A binder to this site on a Eubacteriales lysozyme faced a mixed chemical problem: covering scattered nonpolar side chains while satisfying the charges and exposed loop backbone between them. The structures and all effects on binding came from computational prediction, not measurement.

Target sequence: MNKTTSTAGIALIKRFEGCRLEAYKCPADVWTIGYGHTGSVDGKAIGAGMKITLQKADELLKADLAKFEAKVNKYDKYKWTQNEFDAMVSFAYNIGNIDQLTAKGTRTKDMIAAKLPAYNKAAGKVLAGLTKRRKAEQELFLRK

Starting minibinder, 64 residues: MTKEEMKELMRRIYEKAKNGEDYKPLLKEFYFKLKALGVYVHPDSLVESVLVNMDLGYDWEDFI

The predicted pose of the binder on its target:
Amino acid sequence: MNKTTSTAGIALIKRFEGCRLEAYKCPADVWTIGYGHTGSVDGKAIGAGMKITLQKADELLKADLAKFEAKVNKYDKYKWTQNEFDAMVSFAYNIGNIDQLTAKGTRTKDMIAAKLPAYNKAAGKVLAGLTKRRKAEQELFLRK
Amino acid sequence: MTKEEMKELMRRIYEKAKNGEDYKPLLKEFYFKLKALGVYVHPDSLVESVLVNMDLGYDWEDFI
């Protein structure tokens, strides 16, 4: 059965993702709002001066997570617990996918958990923020 | 758009970030090419995703 991200998983993601209630341009020069939502809000293209409520930002995040949830649900062989699923969605949301972390499904769950800390370097530098995020994801993944 | 073009974009972004150079025009190009393929990525973390994946020997295909 396909899972969706639980309240705990959403809290983990929010812990590490900023939320902006007024439209801004991300580093890629793309109009962005909320927790990283792009494109449109309620049929209107995101642009200068657009504002949303925190409730709308939450709705957009949950909707945007669906694509990452699909990537995690693709690996149904793992029979993810809710905690494992939530951690994988958080990782995918940050890194783009879990194909790397799972070695396309060839890693065991124990290997996945052990490998999480390795995804803490950007251009050869260990980033404290990534180290903290990977540890939080590992903790959730291993939680019973 | 070819696999080679996407791979080269990732490499160039990585090299510019590593050298403290302006990668933003290339990051914008990469973002929109992923979007054209139907791939959603978190726009604020995309540069991190590229750099982390490149450090571990992964490629643009790992975003798909």

Each step mutated the incumbent, the best design so far.

## Step 1: positions 42 and 62

The mutations were H to N at position 42 and D to E at position 62, both in loops. H42 had touched target E17, Y35 and Y93, and D62 target N97 and Q100. The pair was predicted to strengthen binding greatly and was carried forward. N42 kept the hydrogen bond to target E17, while E62 packed against target D99 despite their like charges. The smaller amide may have fitted better, but neither mutation was tested alone.

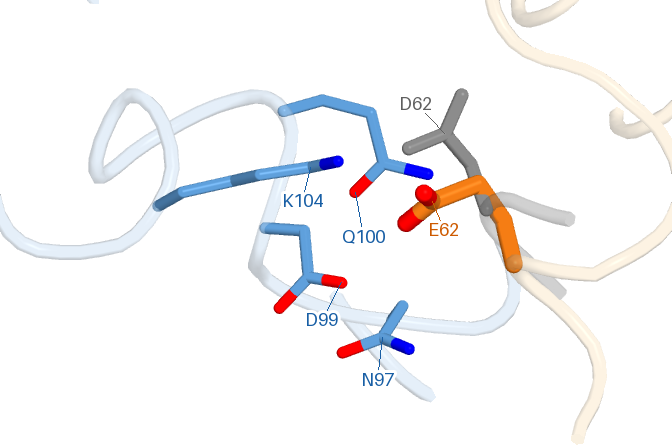
D to E at position 62 near target N97, D99 and Q100, with the old side chain gray, the new orange and the target blue. These views use one predicted model apiece and draw its polar contacts as dashes; the description keeps to bonds found in a majority of the models.

## Step 2: positions 24, 45 and 52

This step combined K to L at position 24, S to Q at position 45 and V to W at position 52. The old residues had, respectively, grazed target P27, hydrogen-bonded to its N94 backbone and rested against its I95 and A122. The variant was a much poorer predicted binder. It could not be placed reliably, perhaps because tryptophan overfilled the space beside helix 3.

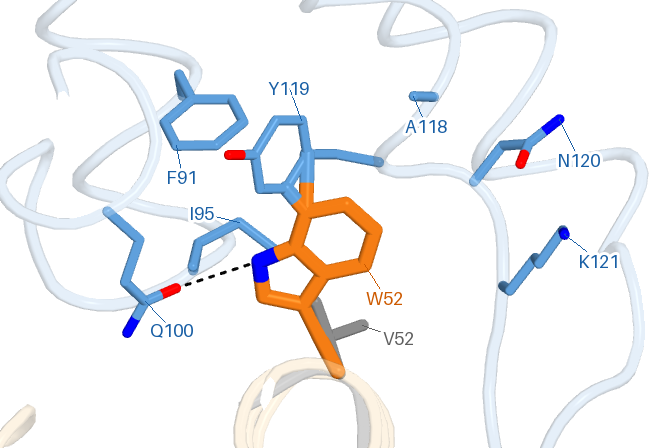
V to W at position 52, with target I95 and Y119.

## Step 3: positions 42 and 44

One loop received N to P at position 42 and D to E at position 44, where side chains had hydrogen-bonded to target E17 and Y24, respectively. Binding was predicted to weaken. E44 kept its bond, but proline could not donate one to target E17, a plausible cause.

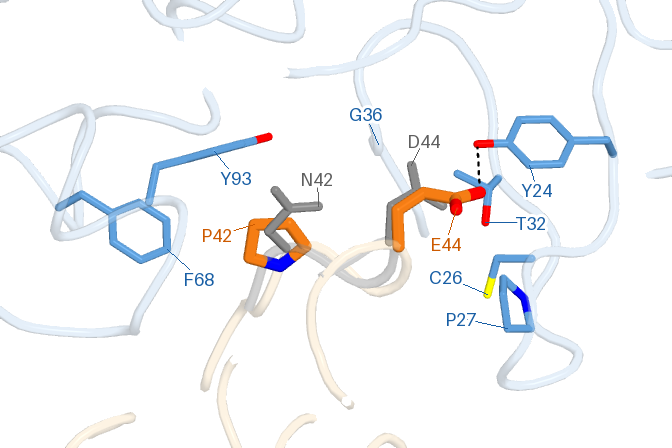
N to P at position 42 and D to E at position 44, with target Y24, F68 and Y93.

## Step 4: positions 38 and 48

Next came G to Y at position 38, whose loop backbone had bonded to target K67, and E to R at position 48, a helix 3 partner of target N94. By the model, this design was far less likely to bind. No dependable arrangement emerged; lost glycine flexibility or the charge reversal could have been responsible.

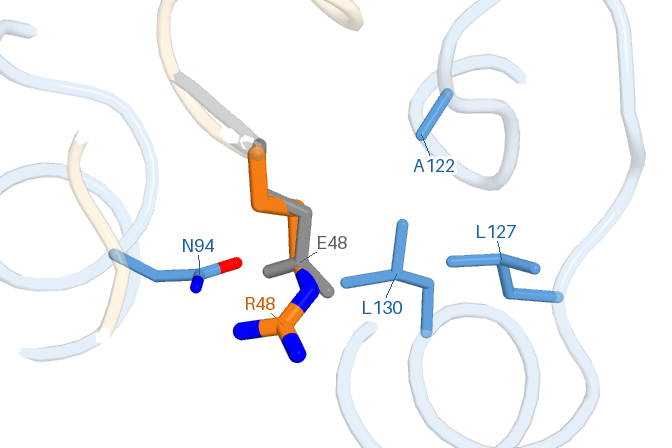
E to R at position 48, with target N94 and L130.

## Step 5: position 55

D to I at position 55 replaced a helix 3 residue hydrogen-bonded to the backbone of target A123 and G124. It was predicted to be very harmful. I55 lay against target K121 and G124 without those bonds, and binder Y14 lost target A123. This target loop apparently needed a polar partner.

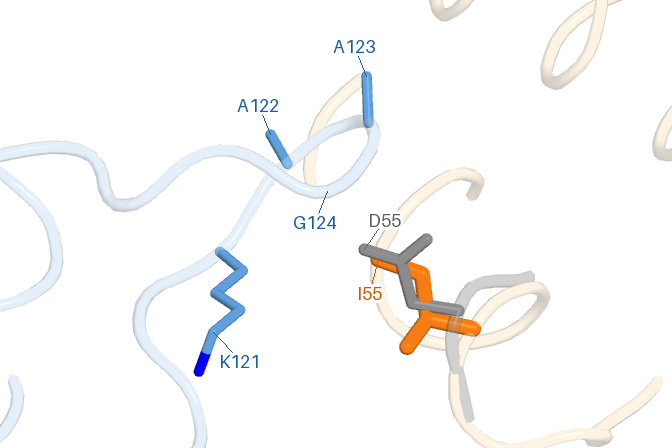
D to I at position 55, with target K121, A123 and G124.

## Step 6: position 56

L to Q at position 56 altered a helix 3 contact with target Q100 and Y119. Predicted binding hardly changed, and the incumbent stayed. Q56 still touched target Y119 and bonded to the target's A118 backbone, a gain possibly offset by hydrogen bonds lost at binder Y40.

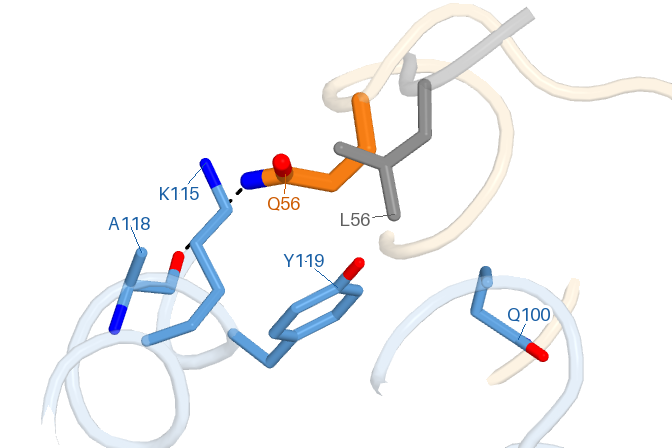
L to Q at position 56, with target Q100, A118 and Y119.

## Step 7: positions 14, 27 and 48

Each helix took a mutation: Y to I at position 14, L to N at position 27 and E to L at position 48. Y14 had touched target A123, L27 target P27 and A28, and E48 target N94. The set was predicted to weaken binding severely. The complex was too uncertain to interpret, though disturbing separate patches together may have been the cause.

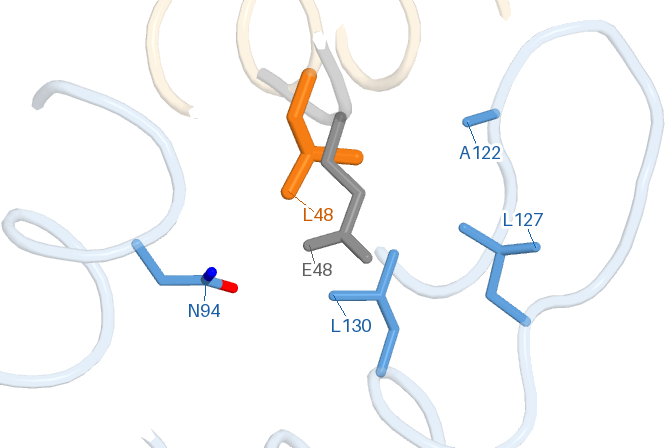
E to L at position 48, with target N94 and L130.

## Step 8: positions 42 and 44

N to Y at position 42 and D to N at position 44 changed the loop partners of target E17 and Y24. The result was a far poorer predicted binder. Both hydrogen bonds survived and Y42 added contacts, but binder L27 and K28 lost packing with target P27 and A28. The ring may have shifted the binder, or the charge at 44 may have mattered.

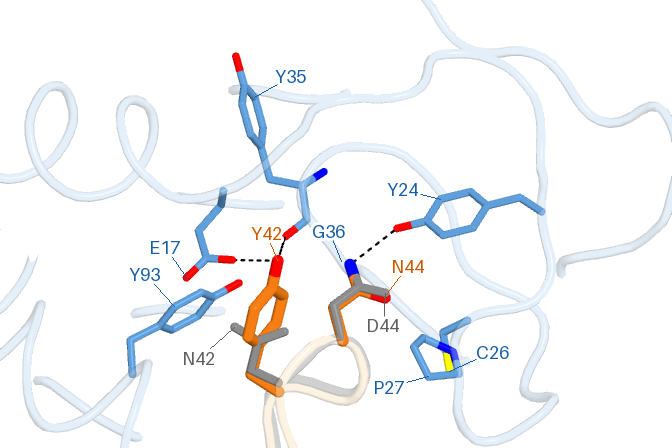
N to Y at position 42 and D to N at position 44, with target E17, Y24 and Y93.

## Step 9: position 49

S to I at position 49 enlarged a helix 3 residue lying against target I95. The model made this variant less likely to bind. I49 also reached target G96, while binder E62 lost its backbone bond to target N97, suggesting that the bulk displaced nearby contacts.

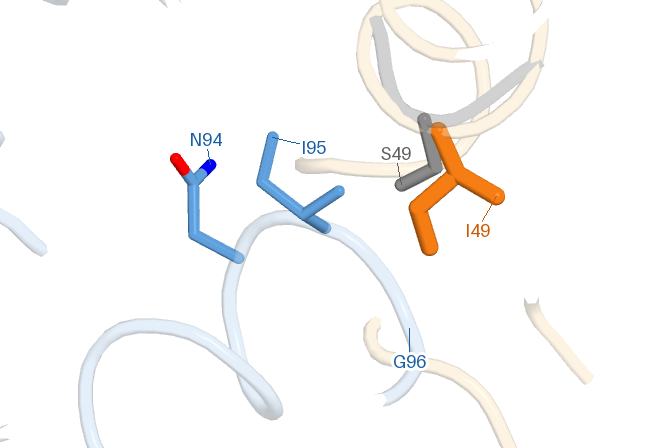
S to I at position 49, with target N94, I95 and G96.

## Step 10: position 63

In the binder's tail, F to W at position 63 replaced a residue touching target K71 and G96. The mutation was predicted to be harmful. W63 added a bond to the target's I95 backbone, but binder Y40 lost target G36, D64 and F68, perhaps nudged aside by the larger ring.

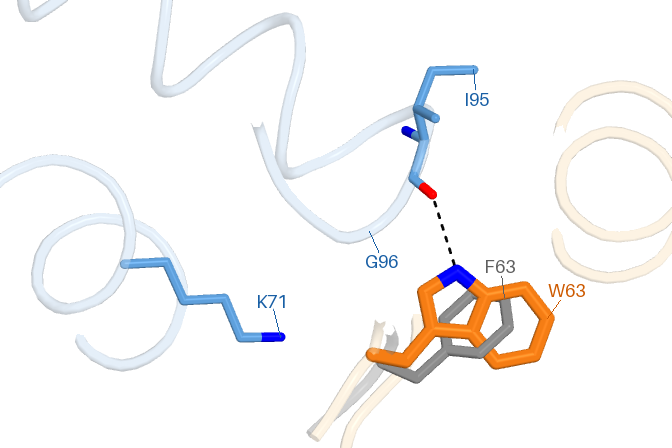
F to W at position 63, with target K71, I95 and G96.

## Step 11: position 58

Y to A at position 58 removed a loop residue's ring from against target Q100. This gave a better predicted binder, which became the incumbent. A58 only brushed that glutamine, while binder Y40, N42 and V52 gained interactions with target D64, Y93 and Y119, respectively. Trimming the ring may have let the binder settle.

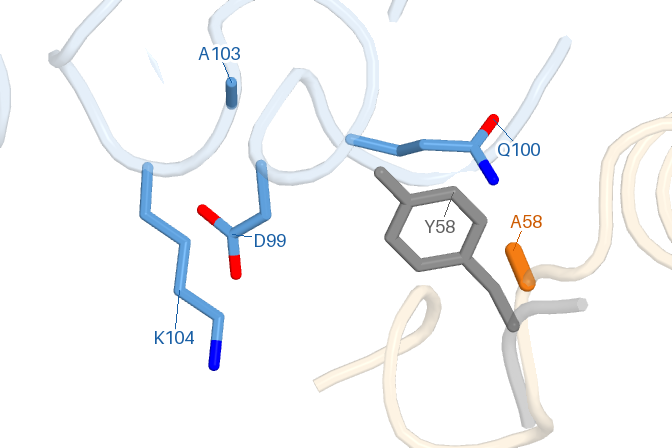
Y to A at position 58, with target D99 and Q100.

## Step 12: positions 37, 40 and 56

The mutations were L to S at position 37, Y to F at position 40 and L to Q at position 56. L37, in helix 2, had no lasting target contact; loop residue Y40 had hydrogen-bonded to target G36 and D64; L56 had touched target Q100 and Y119. Together they were predicted to be harmless but were not kept. F40 retained only packing with target K67, while Q56 bonded to target K115 and A118, possibly an even trade.

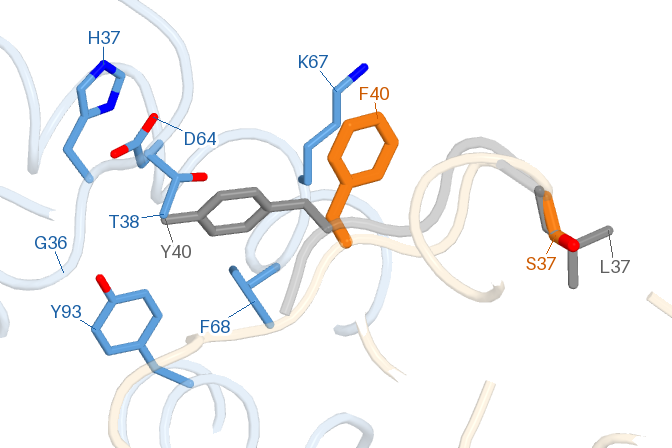
Y to F at position 40 and L to S at position 37, with target D64, K67 and F68.

## Step 13: positions 32 and 40

F to L at position 32, a helix 2 contact of target V30, accompanied Y to F at position 40, whose ring had lain against target D64, K67 and F68. The design was about as likely to bind, by the model, so the incumbent stood. L32 lost steady contact, and F40 kept the packing without hydrogen bonds, suggesting that the hydroxyl was dispensable.

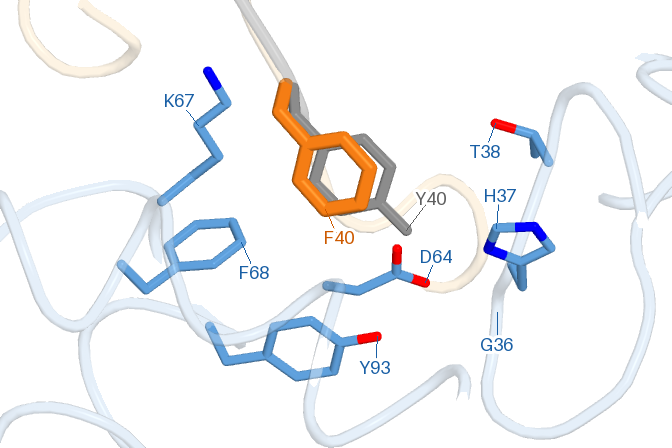
Y to F at position 40, with target G36, D64 and F68.

## Step 14: positions 37 and 56

L to S at position 37, off the interface, was paired with L to Q at position 56, beside target Q100 and Y119. Predicted binding stayed level, and neither was adopted. S37 found no steady partner, and Q56 again bonded to the target's A118 backbone, seemingly for little net gain.

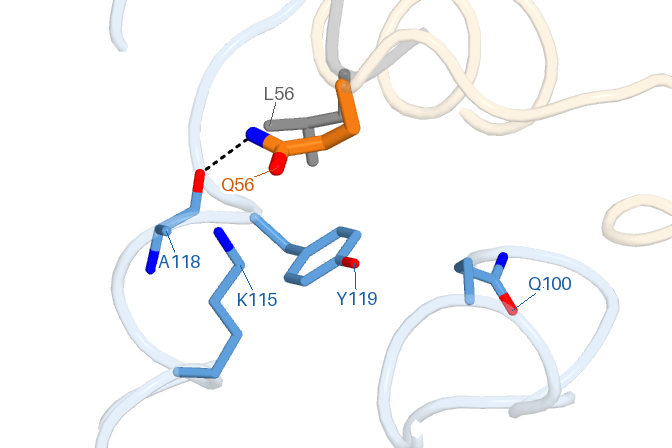
L to Q at position 56, with target K115, A118 and Y119.

## Step 15: positions 43 and 52

P to N at position 43 changed a loop contact with target C26, G36 and T38, and V to Q at position 52 a helical one with target I95, Y119 and A122. The pair was predicted to weaken binding sharply. N43 hydrogen-bonded to target T32, and Q52 to target N94 and R134. These bonds may not have repaid the cost of burying amides or loosening the loop.

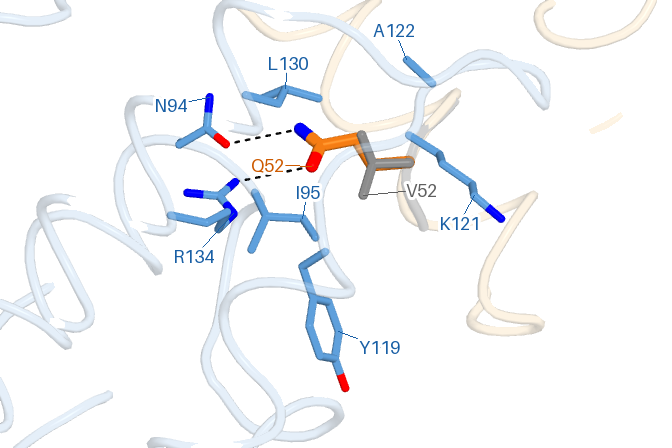
V to Q at position 52, with target N94, I95 and R134.

## Step 16: positions 10, 40 and 56

M to Y at position 10, in helix 1, joined Y to F at position 40 and L to Q at position 56. M10 had made no persistent target contact, Y40 had met target G36, D64, K67 and F68, and L56 target Q100 and Y119. The combination was predicted to be helpful and became the incumbent. F40 kept the ring packing, Q56 bonded to target K115 and A118, and binder K18 reached target A123. Since the other mutations had appeared in neutral variants, Y10 may have helped from off the interface, but it was never isolated and the contacts left the gain unexplained.

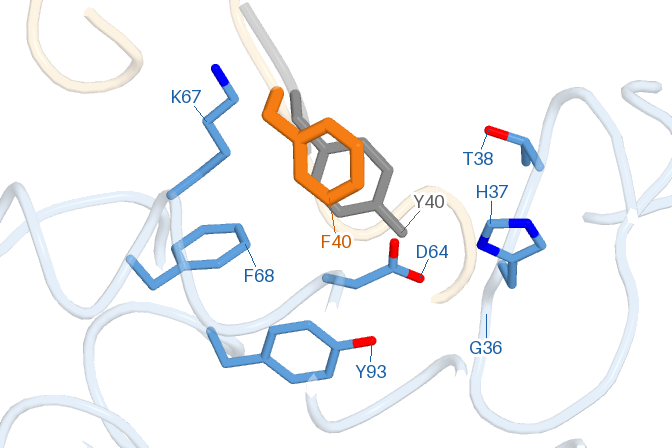
Y to F at position 40, with target D64, K67 and F68.

## Step 17: positions 42 and 44

N to A at position 42 and D to Y at position 44 replaced residues hydrogen-bonded to target E17, Y93 and Y24. By the model, the variant was much less likely to bind. Both new residues still touched the target, but those bonds vanished, which probably contributed.

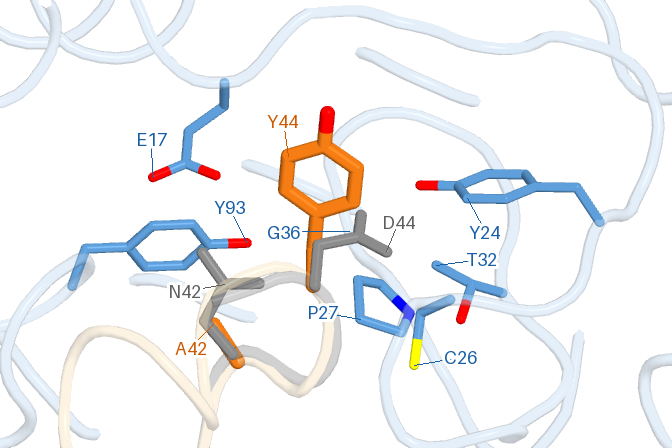
N to A at position 42 and D to Y at position 44, with target E17, Y24 and Y93.

## What the predictions favored

The best design came from step 16 and was a far better predicted binder than the start. It carried the new residues Y10, F40, N42, Q56, A58 and E62.

Final sequence: MTKEEMKELYRRIYEKAKNGEDYKPLLKEFYFKLKALGVFVNPDSLVESVLVNMDQGADWEEFI

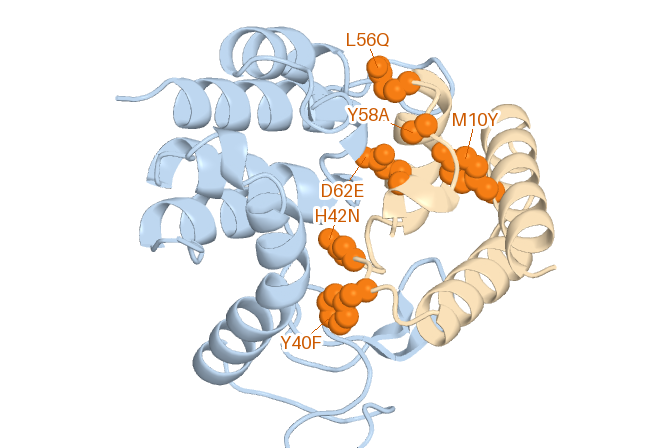
The final complex, with the target pale blue, the binder pale orange and mutated side chains as orange spheres.

The predictions favored an interface carried by the binder's central loop and helix 3, with helix 2 covering target P27 to V30. The preferred loop held an aromatic ring at 40, a compact hydrogen-bond donor at 42 for target E17, proline at 43 and aspartate at 44 for target Y24. Helix 3 did best with glutamate at 48 for target N94, a small residue at 49, a modest nonpolar one at 52 and aspartate at 55 for the target's A123 and G124 backbone. Of these preferences, only those at 49 and 55 rested on single mutations.

Position 56 tolerated leucine or glutamine, and 58 favored alanine over tyrosine. The predictions argued against extra bulk at 49 or 63, a nonpolar residue at 55, and assuming that added hydrogen bonds would make up for a disturbed fit.